# Side-chain changes in a minibinder for an HTH araC/xylS-type protein

Our target is an HTH araC/xylS-type domain-containing protein.

Target sequence: MHDFVLVVPQAPFASSVTLTLDLLTTAAKLACRVGVSPPRWRVCAVTPGSIPLGNGLQLQADTLPVRSSAHECWILPGLDIDDAGQLDVRLSQPDIPPLLAALRRHARAGGTIAGSCSSVFLLNAAGLLEGRCVTTTWWLASALRRVAPATRVEPDRMVHADGPLITAGAAMAHMDLVLYVLRQRFGERLTAMLGQALLVEQRRLQSLYMSPAMMVPENSLIALLTAHIAEVLPEPVTVGMLAARANMSTRTLNRQLNKVLGYGPQQLIQSVRLNRARLLLESGRLSVEEVTAQVGLGDSATLRRLLRRRLGLSPTQVRG

Starting minibinder sequence: SMTEEEYKRRVYRQTEWFYYQLFVVHKGKPTEGQVELIQNQFMYNLRLLLKEYIKSEEEKAAAS

Modelled complex:
């Protein structure tokens, strides 16, 4: 008897797959400390065997159960797609109809299904979203509303449960999805302990990923320059300052950055400004004028134009 | 001050921005250098949020 089935489509979003396995493994290790049975799970796919994850890794999977059990919660990772326009192409591929049939059978048996990010489009294609309230990542929400007009889409929620369907946004919200289904089945104490372990693991991962050696090659020109710009803001930043920091002439710096980024150092400065402005706007504590000043821009019209041109969004849309 | 729930929400928002840039801004076809820039900015934002959260926790402890 299994509590969970991790359902792996072809070309899944690899981080959701590995995160699910890590969380379930850790929960099983912690279960004895809180006096509950360890969660049990299977990794399954329509076609068993080695499943490529889309990042060069492969995962072994069993065949999906022929007879669905209402006891099992099926967990769906997101699909490895670039944007909403690629969903039609992905959903028309030959591995999809058997997957949809399996999802329908599981739902008809009264089973639960938990999916994050783009996996909600599999649920829609299976006919499971009509009359339901779901979430997905905010940048896919419009696409979901177009293909599922009878579905309420609430992208502001990280996780949302509507009866047997549990949905979540992207990336880190997949973690909250798995924690949600574990809490429902194994209780508050196990998930609280797992949540504390995740907080510690998150801090270690942030430390590792904040290291230049773990993110980019050591002494990367981009890493050097972006760090320098961020330290100087809101004070004026010039191309000459960047050239000096990189121990290059301005001509050489221009050539190097155009080769790597497709644009020069002035646009790099503006990218760093824009990234800082976006983070400040998200806090909700500063006016557009205050954010403009803190990133070293002369007026809010310039900030509004940069946001529109570079991100396609207004300040209001960035705030959420 | 920043609550734990607010910190978590803002961190998750940065991962959504990471994928928005890859898939929407760059149409799934960023250059290697553009991916590197997005990665650097993502990690910078995470460090800044963590620093802000730790400062908030220290201020709460001092006030109690």
């Amino acid at each position: 008897m299994h509590d969970f089935v991790l359902v792996v489509p072809q070309a899944p979003f690899a981080s959701s797959v590995t995160l699910t396995l890590d969380l379930l493994t850790t929960a099983a290790k912690l279960a004895c400390r809180v006096g509950v049975s360890p969660p049990r799970w299977r990794v399954c796919a329509v076609t068993p065997g080695s499943i490529p994850l889309g990042n060069g890794l492969q995962l072994q999977a069993d065949t999906l159960p022929v007879r669905s059990s209402a006891h099992e919660c099926w967990i769906l990772p997101g699909l490895d797609i670039d944007d909403a326009g690629q969903l039609d192409v992905r959903l028309s591929q030959p591995d999809i109809p058997p997957l949809l049939a399996a999802l329908r059978r599981h739902a008809r048996a009264g089973g639960t299904i938990a999916g994050s990010c783009s996996s909600v489009f599999l649920l829609n294609a299976a006919g499971l979203l009509e009359g339901r309230c779901v979430t997905t990542t905010w940048w896919l929400a419009s696409a979901l509303r177009r293909v599922a007009p009878a579905t309420r889409v609430e992208p502001d929620r990280m996780v949302h449960a509507d009866g047997p369907l549990i949905t979540a946004g992207a990336a880190m919200a997949h973690m909250d999805l798995v924690l949600y289904v574990l809490r429902q089945r194994f209780g508050e104490r196990l998930t609280a302990m797992l949540g504390q372990a995740l907080l510690v693991e998150q801090r270690r991962l942030q430390s590792l990923y904040m290291s230049p050696a773990m993110m980019v090659p050591e002494n990367s020109l981009i890493a050097l320059l972006t760090a320098h710009i961020a330290e100087v803001l809101p004070e004026p930043v010039t191309v000459g300052m960047l050239a000096a920091r990189a121990n290059m002439s301005t001509r050489t710096l221009n050539r190097q950055l155009n080769k790597v980024l497709g644009y020069g150092p002035q646009q790099l400065i503006q990218s760093v400004r824009l990234n800082r402005a976006r983070l400040l706007l998200e806090s909700g504590r500063l006016s557009v004028e205050e954010v403009t000043a803190q990133v070293g821009l002369g007026d809010s019209a310039t900030l509004r134009r940069l946001l529109r041109r570079r991100l396609g969004l207004s300040p209001t849309q960035v705030r959420g | 001050s920043m609550t734990e729930e607010e910190y978590k929400r803002r961190v998750y928002r940065q991962t959504e921005w990471f994928y928005y840039q890859l898939f929407v801004v760059h149409k799934g076809k960023p250059t290697e250098g553009q991916v590197e820039l997005i990665q650097n900015q993502f990690m910078y934002n995470l460090r800044l949020l963590l620093k802000e959260y730790i400062k908030s926790e220290e201020e709460k402890a001092a006030a109690s």

All the structures and binding effects here are computed, and none is measured.

## 1. E6→A and Y12→F

In terms of binding the target, E6→A with Y12→F presumably makes the binder far inferior to its parent, the starting design. Both changes sit in helix 1. Binder E6 only grazes target R285, and alanine loses even that. At position 12, the ring still rests against target M158 without its hydroxyl. Elsewhere, despite some new contacts, binder W17 loses target E282, L313 and V318. That may be the real cost, though we cannot say which change causes it.

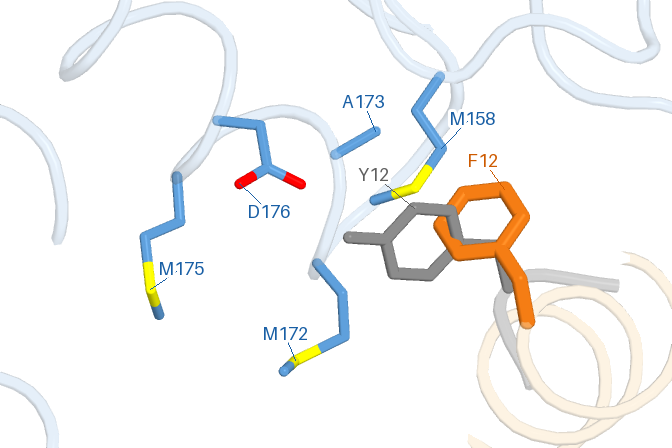
Y12→F near target M158, A173 and D176, with the old side chain gray, the new one orange and target residues blue. Throughout, dashed lines are the polar contacts of just the one model drawn; the description keeps to bonds found in a majority of the models.

## 2. F23→M and L46→D

Here we model F23→M with L46→D, and the pair appears to impair binding. Binder F23, in helix 1, lies against target D82 and W139, while methionine finds no lasting partner. A flat ring may suit that tryptophan better than a flexible chain. Position 46, in helix 2, has no steady target contact either way, although aspartate could destabilize the helix.

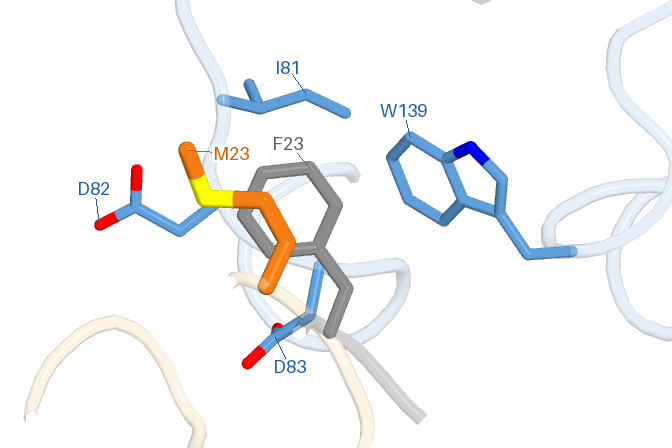
F23→M near target D82 and W139.

## 3. E16→G and E36→M

The E16→G, E36→M mutant is one to drop, with weaker predicted binding. In helix 1, binder E16 leans on target W138 and hydrogen-bonds to it; glycine hardly reaches it and is a poor helix former. In helix 2, methionine keeps E36's contact with target V216 but loses I222 and the hydrogen bond to S220. Either change could explain the decline.

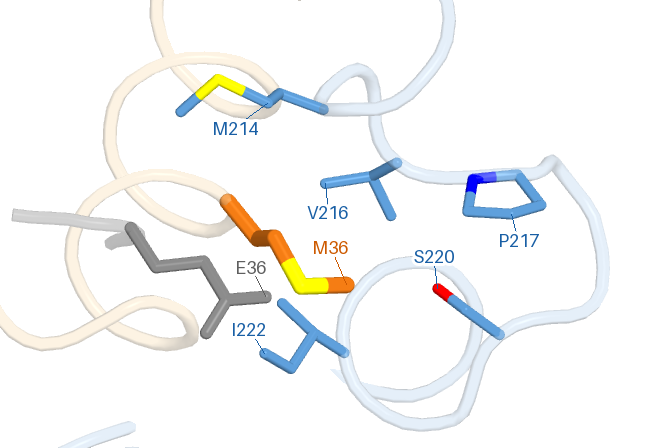
E36→M near target V216, S220 and I222.

## 4. E16→Q and Y44→I

E16→Q with Y44→I is predicted to make the binder superior to the parent. Glutamine stays against target W138, without the hydrogen bond. In helix 2, isoleucine gives up tyrosine's hydrogen bond to target R276, keeps A230 and adds T226, while binder L48 settles against target R276. A compact hydrophobic side chain may fit this stretch of target helix better, but we cannot divide the credit. We carry both changes forward.

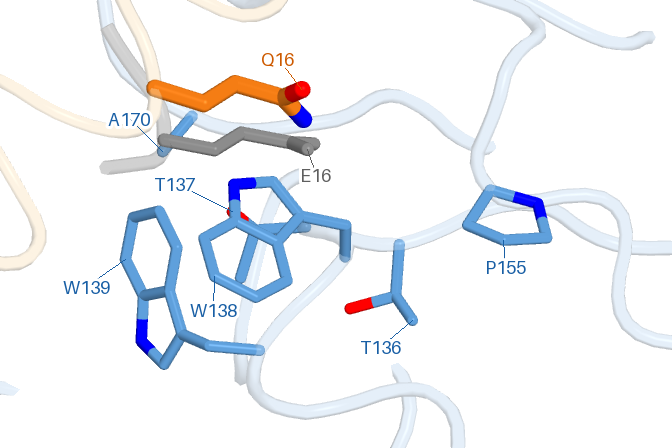
E16→Q near target T137, W138 and W139.

## 5. Q14→S and F18→L

Next we model Q14→S with F18→L, and binding appears to suffer badly. Both are in helix 1. Binder Q14 hydrogen-bonds to target R278 and E282, as an amide that both donates and accepts can do. Serine is polar too, but apparently too short. F18 has no steady contact in this parent, and leucine only brushes target Y209, so the lost hydrogen bonds are the likelier explanation.

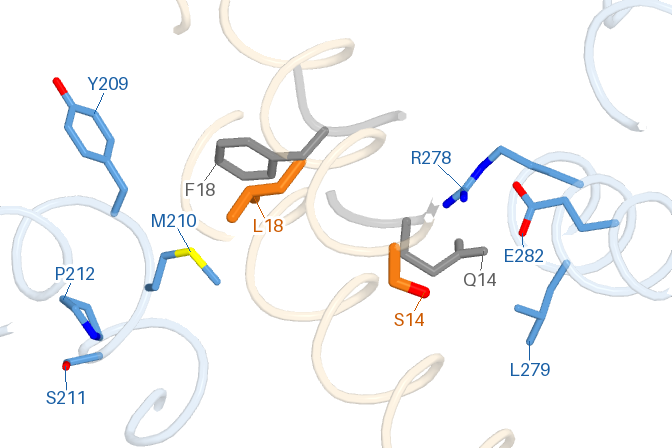
Q14→S and F18→L with target Y209, M210, R278 and E282.

## 6. F42→L

The F42→L mutant brings no predicted gain and no loss. In this parent, the helix 2 phenylalanine has no regular partner, whereas leucine meets target P212. So an added hydrophobic contact need not pay off, and we keep F42.

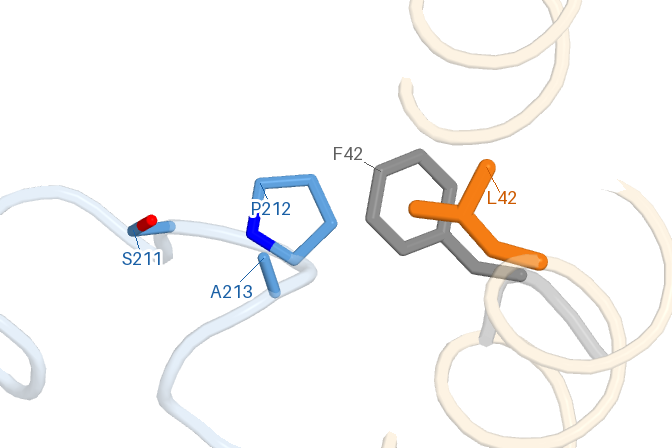
F42→L beside target S211, P212 and A213.

## 7. T15→Y and Q41→F

For binding the target, T15→Y with Q41→F is expected to beat the parent. In helix 1, threonine only skims target A171 and M172, while the longer tyrosine reaches P212. In helix 2, phenylalanine trades glutamine's hydrogen bonds with target S271 for packing across S271, V272 and N275. Both rings plausibly bury more surface, though neither is tested alone. Both join the parent.

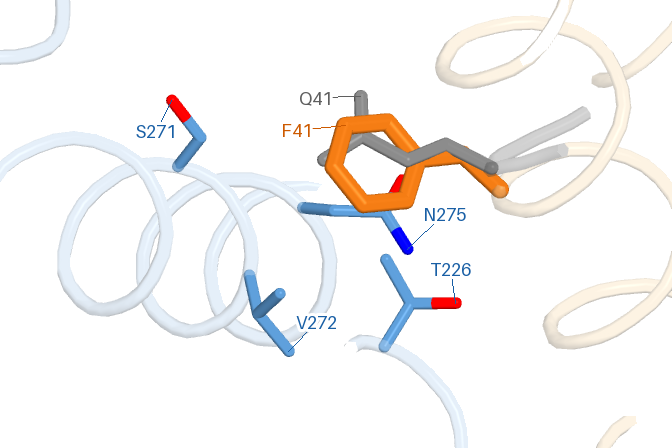
Q41→F with target S271, V272 and N275.

## 8. L37→M and Q39→I

What we model now is L37→M with Q39→I, both in helix 2, and it appears to weaken binding. Methionine keeps target L261 and L268 but exchanges I222 for T226. Isoleucine touches target P212, M215 and V216, but cannot make glutamine's hydrogen bond to the M215 backbone. Binder W17, V25 and T31 also lose contacts. The new packing, it seems, does not cover these losses.

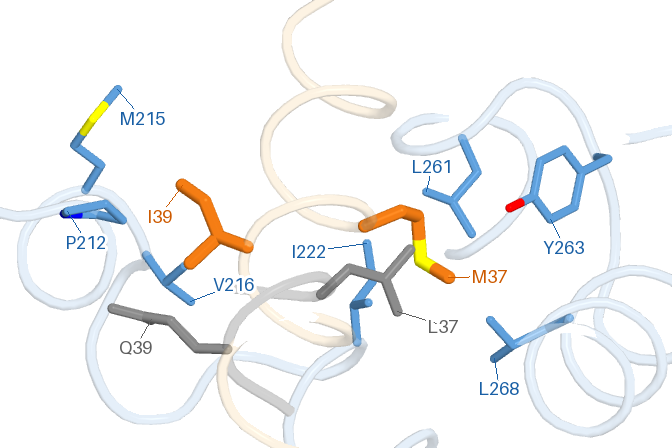
L37→M and Q39→I among target M215, V216, I222, L261 and L268.

## 9. Y20→M

We drop the Y20→M mutant, which is predicted to bind worse. Binder Y20, in helix 1, lays its ring against target W139 and L313 and hydrogen-bonds to the backbone of L311. With methionine, the binder shifts its pose, and the new side chain merely grazes target L199. Binder W17 also loses target E282, L311 and L313. We can infer that the tyrosine helps seat this part of the helix.

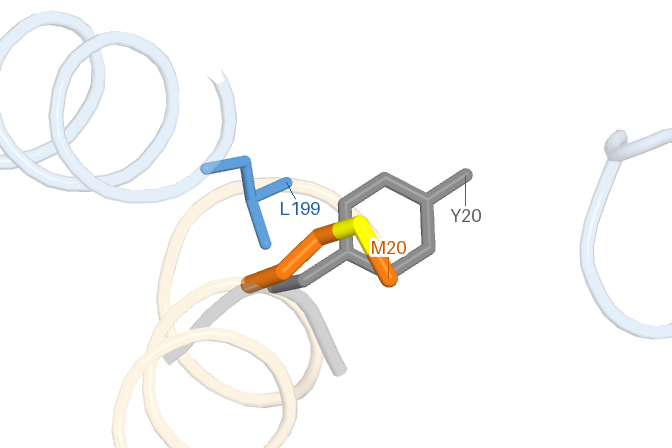
Y20→M near target L199, with the old binder laid onto the new pose.

## 10. Y20→I and Q39→L

In predicted binding, Y20→I with Q39→L leaves the binder far inferior to the parent. Neither new side chain holds on to the target. We lose tyrosine's packing and the hydrogen bonds to the backbones of target L311 and M215. The pose shifts again, and binder W17 parts from target E282 and V318. Hydrophobic character alone looks insufficient at position 20, although Q39→L may share the blame.

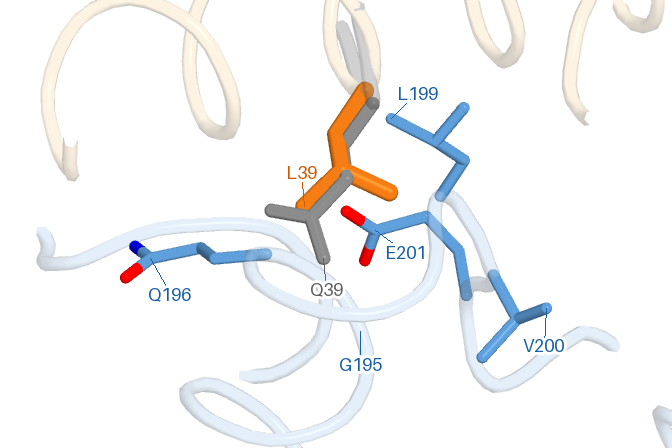
Q39→L near target Q196, L199 and V200, with the old binder laid onto the new pose.

## 11. Q21→E and L49→A

Modeled together, Q21→E and L49→A appear to impair binding. In helix 1, glutamate turns a glancing contact with target R278 into a salt bridge. In helix 2, however, alanine cannot reach target L279 as leucine does. Binder R10 also loses target L279 and S283, and binder E6 loses the salt bridge it makes to target R285 in this parent. Loosening that patch may outweigh the new charge pair.

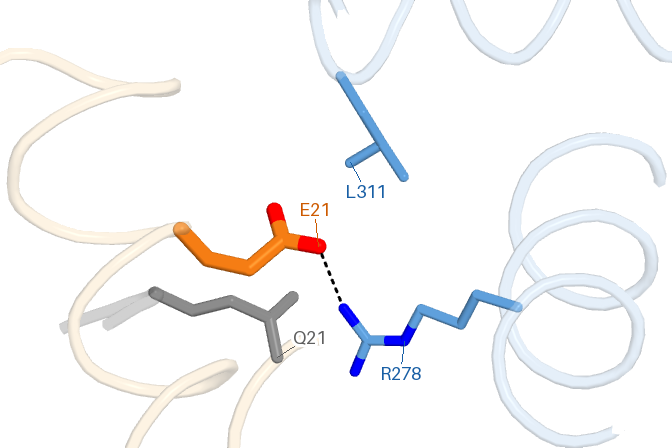
Q21→E with target R278 and L311.

## 12. Q21→D

The Q21→D mutant is a keeper, predicted to bind the target better. Where glutamine only brushes target R278 and L311, aspartate forms a salt bridge with R278. This change comes alone, so it earns the credit, probably through that charge pairing, even though binder W17 loses target L311. It also suggests that L49→A is the trouble in the previous mutant, though glutamate and aspartate differ in reach. D21 enters the parent.

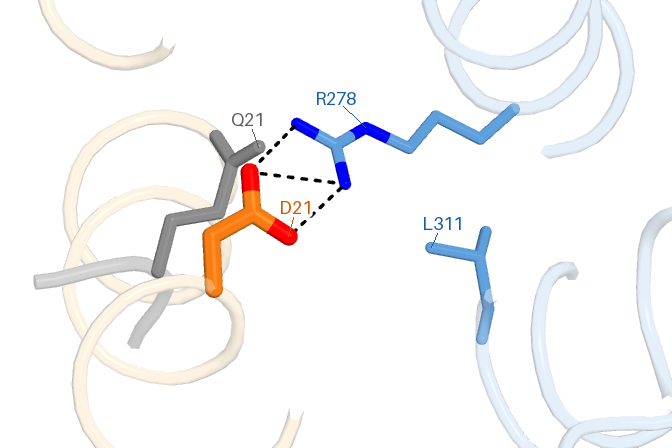
Q21→D with target R278 and L311.

## 13. N40→G and F42→I

N40→G with F42→I, both in helix 2, presumably leaves binding on par with the parent. Glycine gives up target A223. Binder F42, which in this parent rests on target P212, becomes an isoleucine that scarcely meets M210. Meanwhile, binder Y15, F18 and Y19 pick up target M214, so contacts along this target loop may rearrange and compensate. The parent stays.

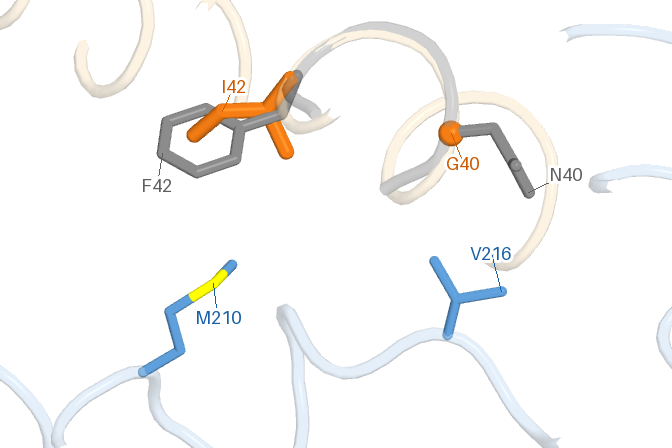
N40→G and F42→I near target M210 and V216, with the old binder laid onto the new pose.

## 14. R10→W and Y12→P

Here we model R10→W with Y12→P, and binding appears to fall sharply. Tryptophan keeps target S283 and removes a positive charge near R285, but loses arginine's hydrogen bond to the L279 backbone. Proline abandons tyrosine's contacts with target D156, M158 and A173. Lacking a backbone NH, it may also distort helix 1. Even binder I44 and L48, on the other helix, lose contacts.

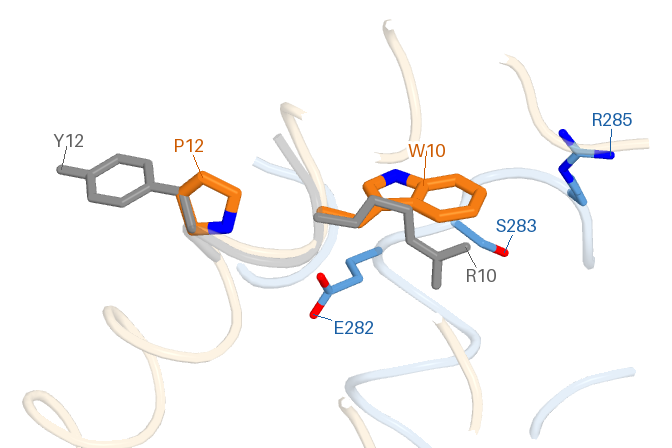
R10→W and Y12→P with target E282, S283 and R285, the old binder laid onto the new pose.

## 15. Y20→F and F41→M

The Y20→F, F41→M mutant shows neither gain nor loss in predicted binding. Phenylalanine at 20 keeps target W139, L311 and L313 without the hydrogen bond. Set beside methionine and isoleucine there, this suggests that the ring matters more than the hydroxyl. At 41, methionine loses target V272 but keeps S271 and N275, adding a backbone hydrogen bond with the latter. The changes could offset each other, and we adopt neither.

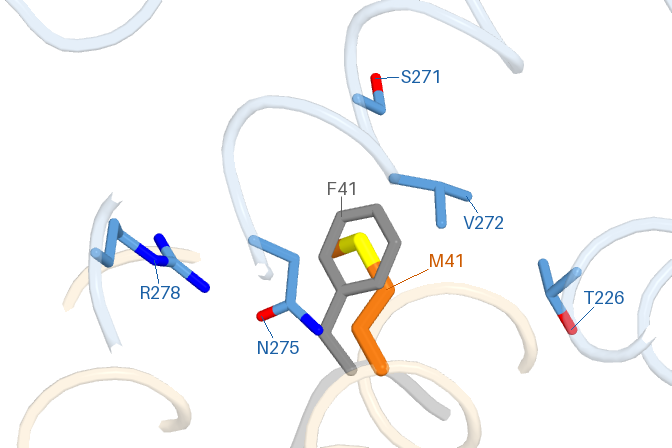
F41→M with target S271, V272 and N275.

## 16. Q16→E and F42→L

As for binding, Q16→E with F42→L is expected to match the parent, which we keep. Glutamate at 16 loses target W138, and leucine at 42 loses target P212, while binder R10 gains a salt bridge to target E282. Restoring the original glutamate costs nothing evident here, which hints, without proving it, that Y44→I drives the gain in mutant 4.

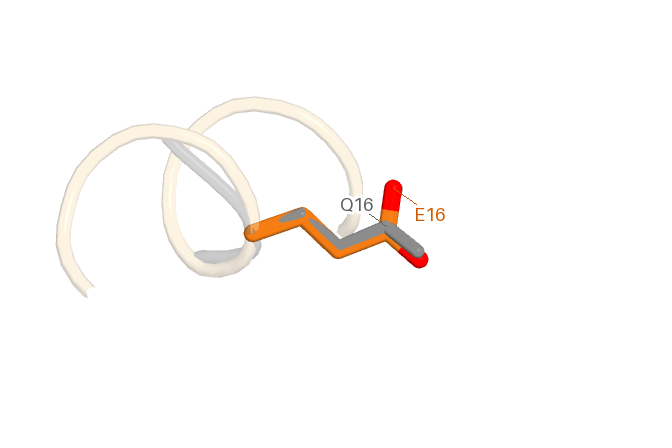
Q16→E with the old binder laid onto the new pose and no target residue close enough to draw.

## What this target asks of a binder

Our best design is mutant 12, carrying T15→Y, E16→Q, Q21→D, Q41→F and Y44→I. It is predicted to bind far better than the starting design, and its interface is modeled with confidence.

Final sequence: SMTEEEYKRRVYRQYQWFYYDLFVVHKGKPTEGQVELIQNFFMINLRLLLKEYIKSEEEKAAAS

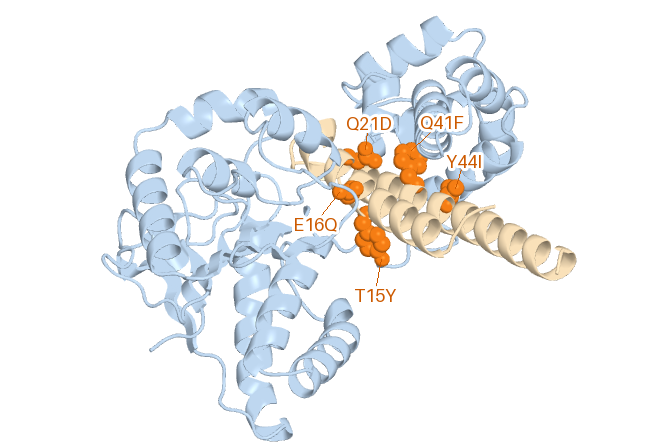
The final complex, with the target pale blue, the binder pale orange and the side chains that differ from the start as orange spheres.

On binder helix 1, the predictions favor aromatic rings: W17 against target W138, R278, L313 and V318, tyrosine or phenylalanine at 20 against target W139 and L313, and Y12 against target M158. They also favor polar partners with the right reach and charge, namely Q14 for target E282 and D21 for target R278. Binder Y15, on target M172 and P212, belongs to a favorable pair with F41.

On binder helix 2, they favor mostly hydrophobic side chains: L37 against target I222, L261 and L268, F41 across target S271, V272 and N275, I44 on target T226 and A230, and L49 on target L279. Binder positions 16, 40 and 42 look more tolerant.

The clearest thing to avoid is losing the ring at binder position 20. With less certainty, because the changes come in pairs, the predictions also argue against shortening Q14 or L49, replacing Y12 or F23, making E36 or Q39 hydrophobic, and putting proline or glycine into helix 1.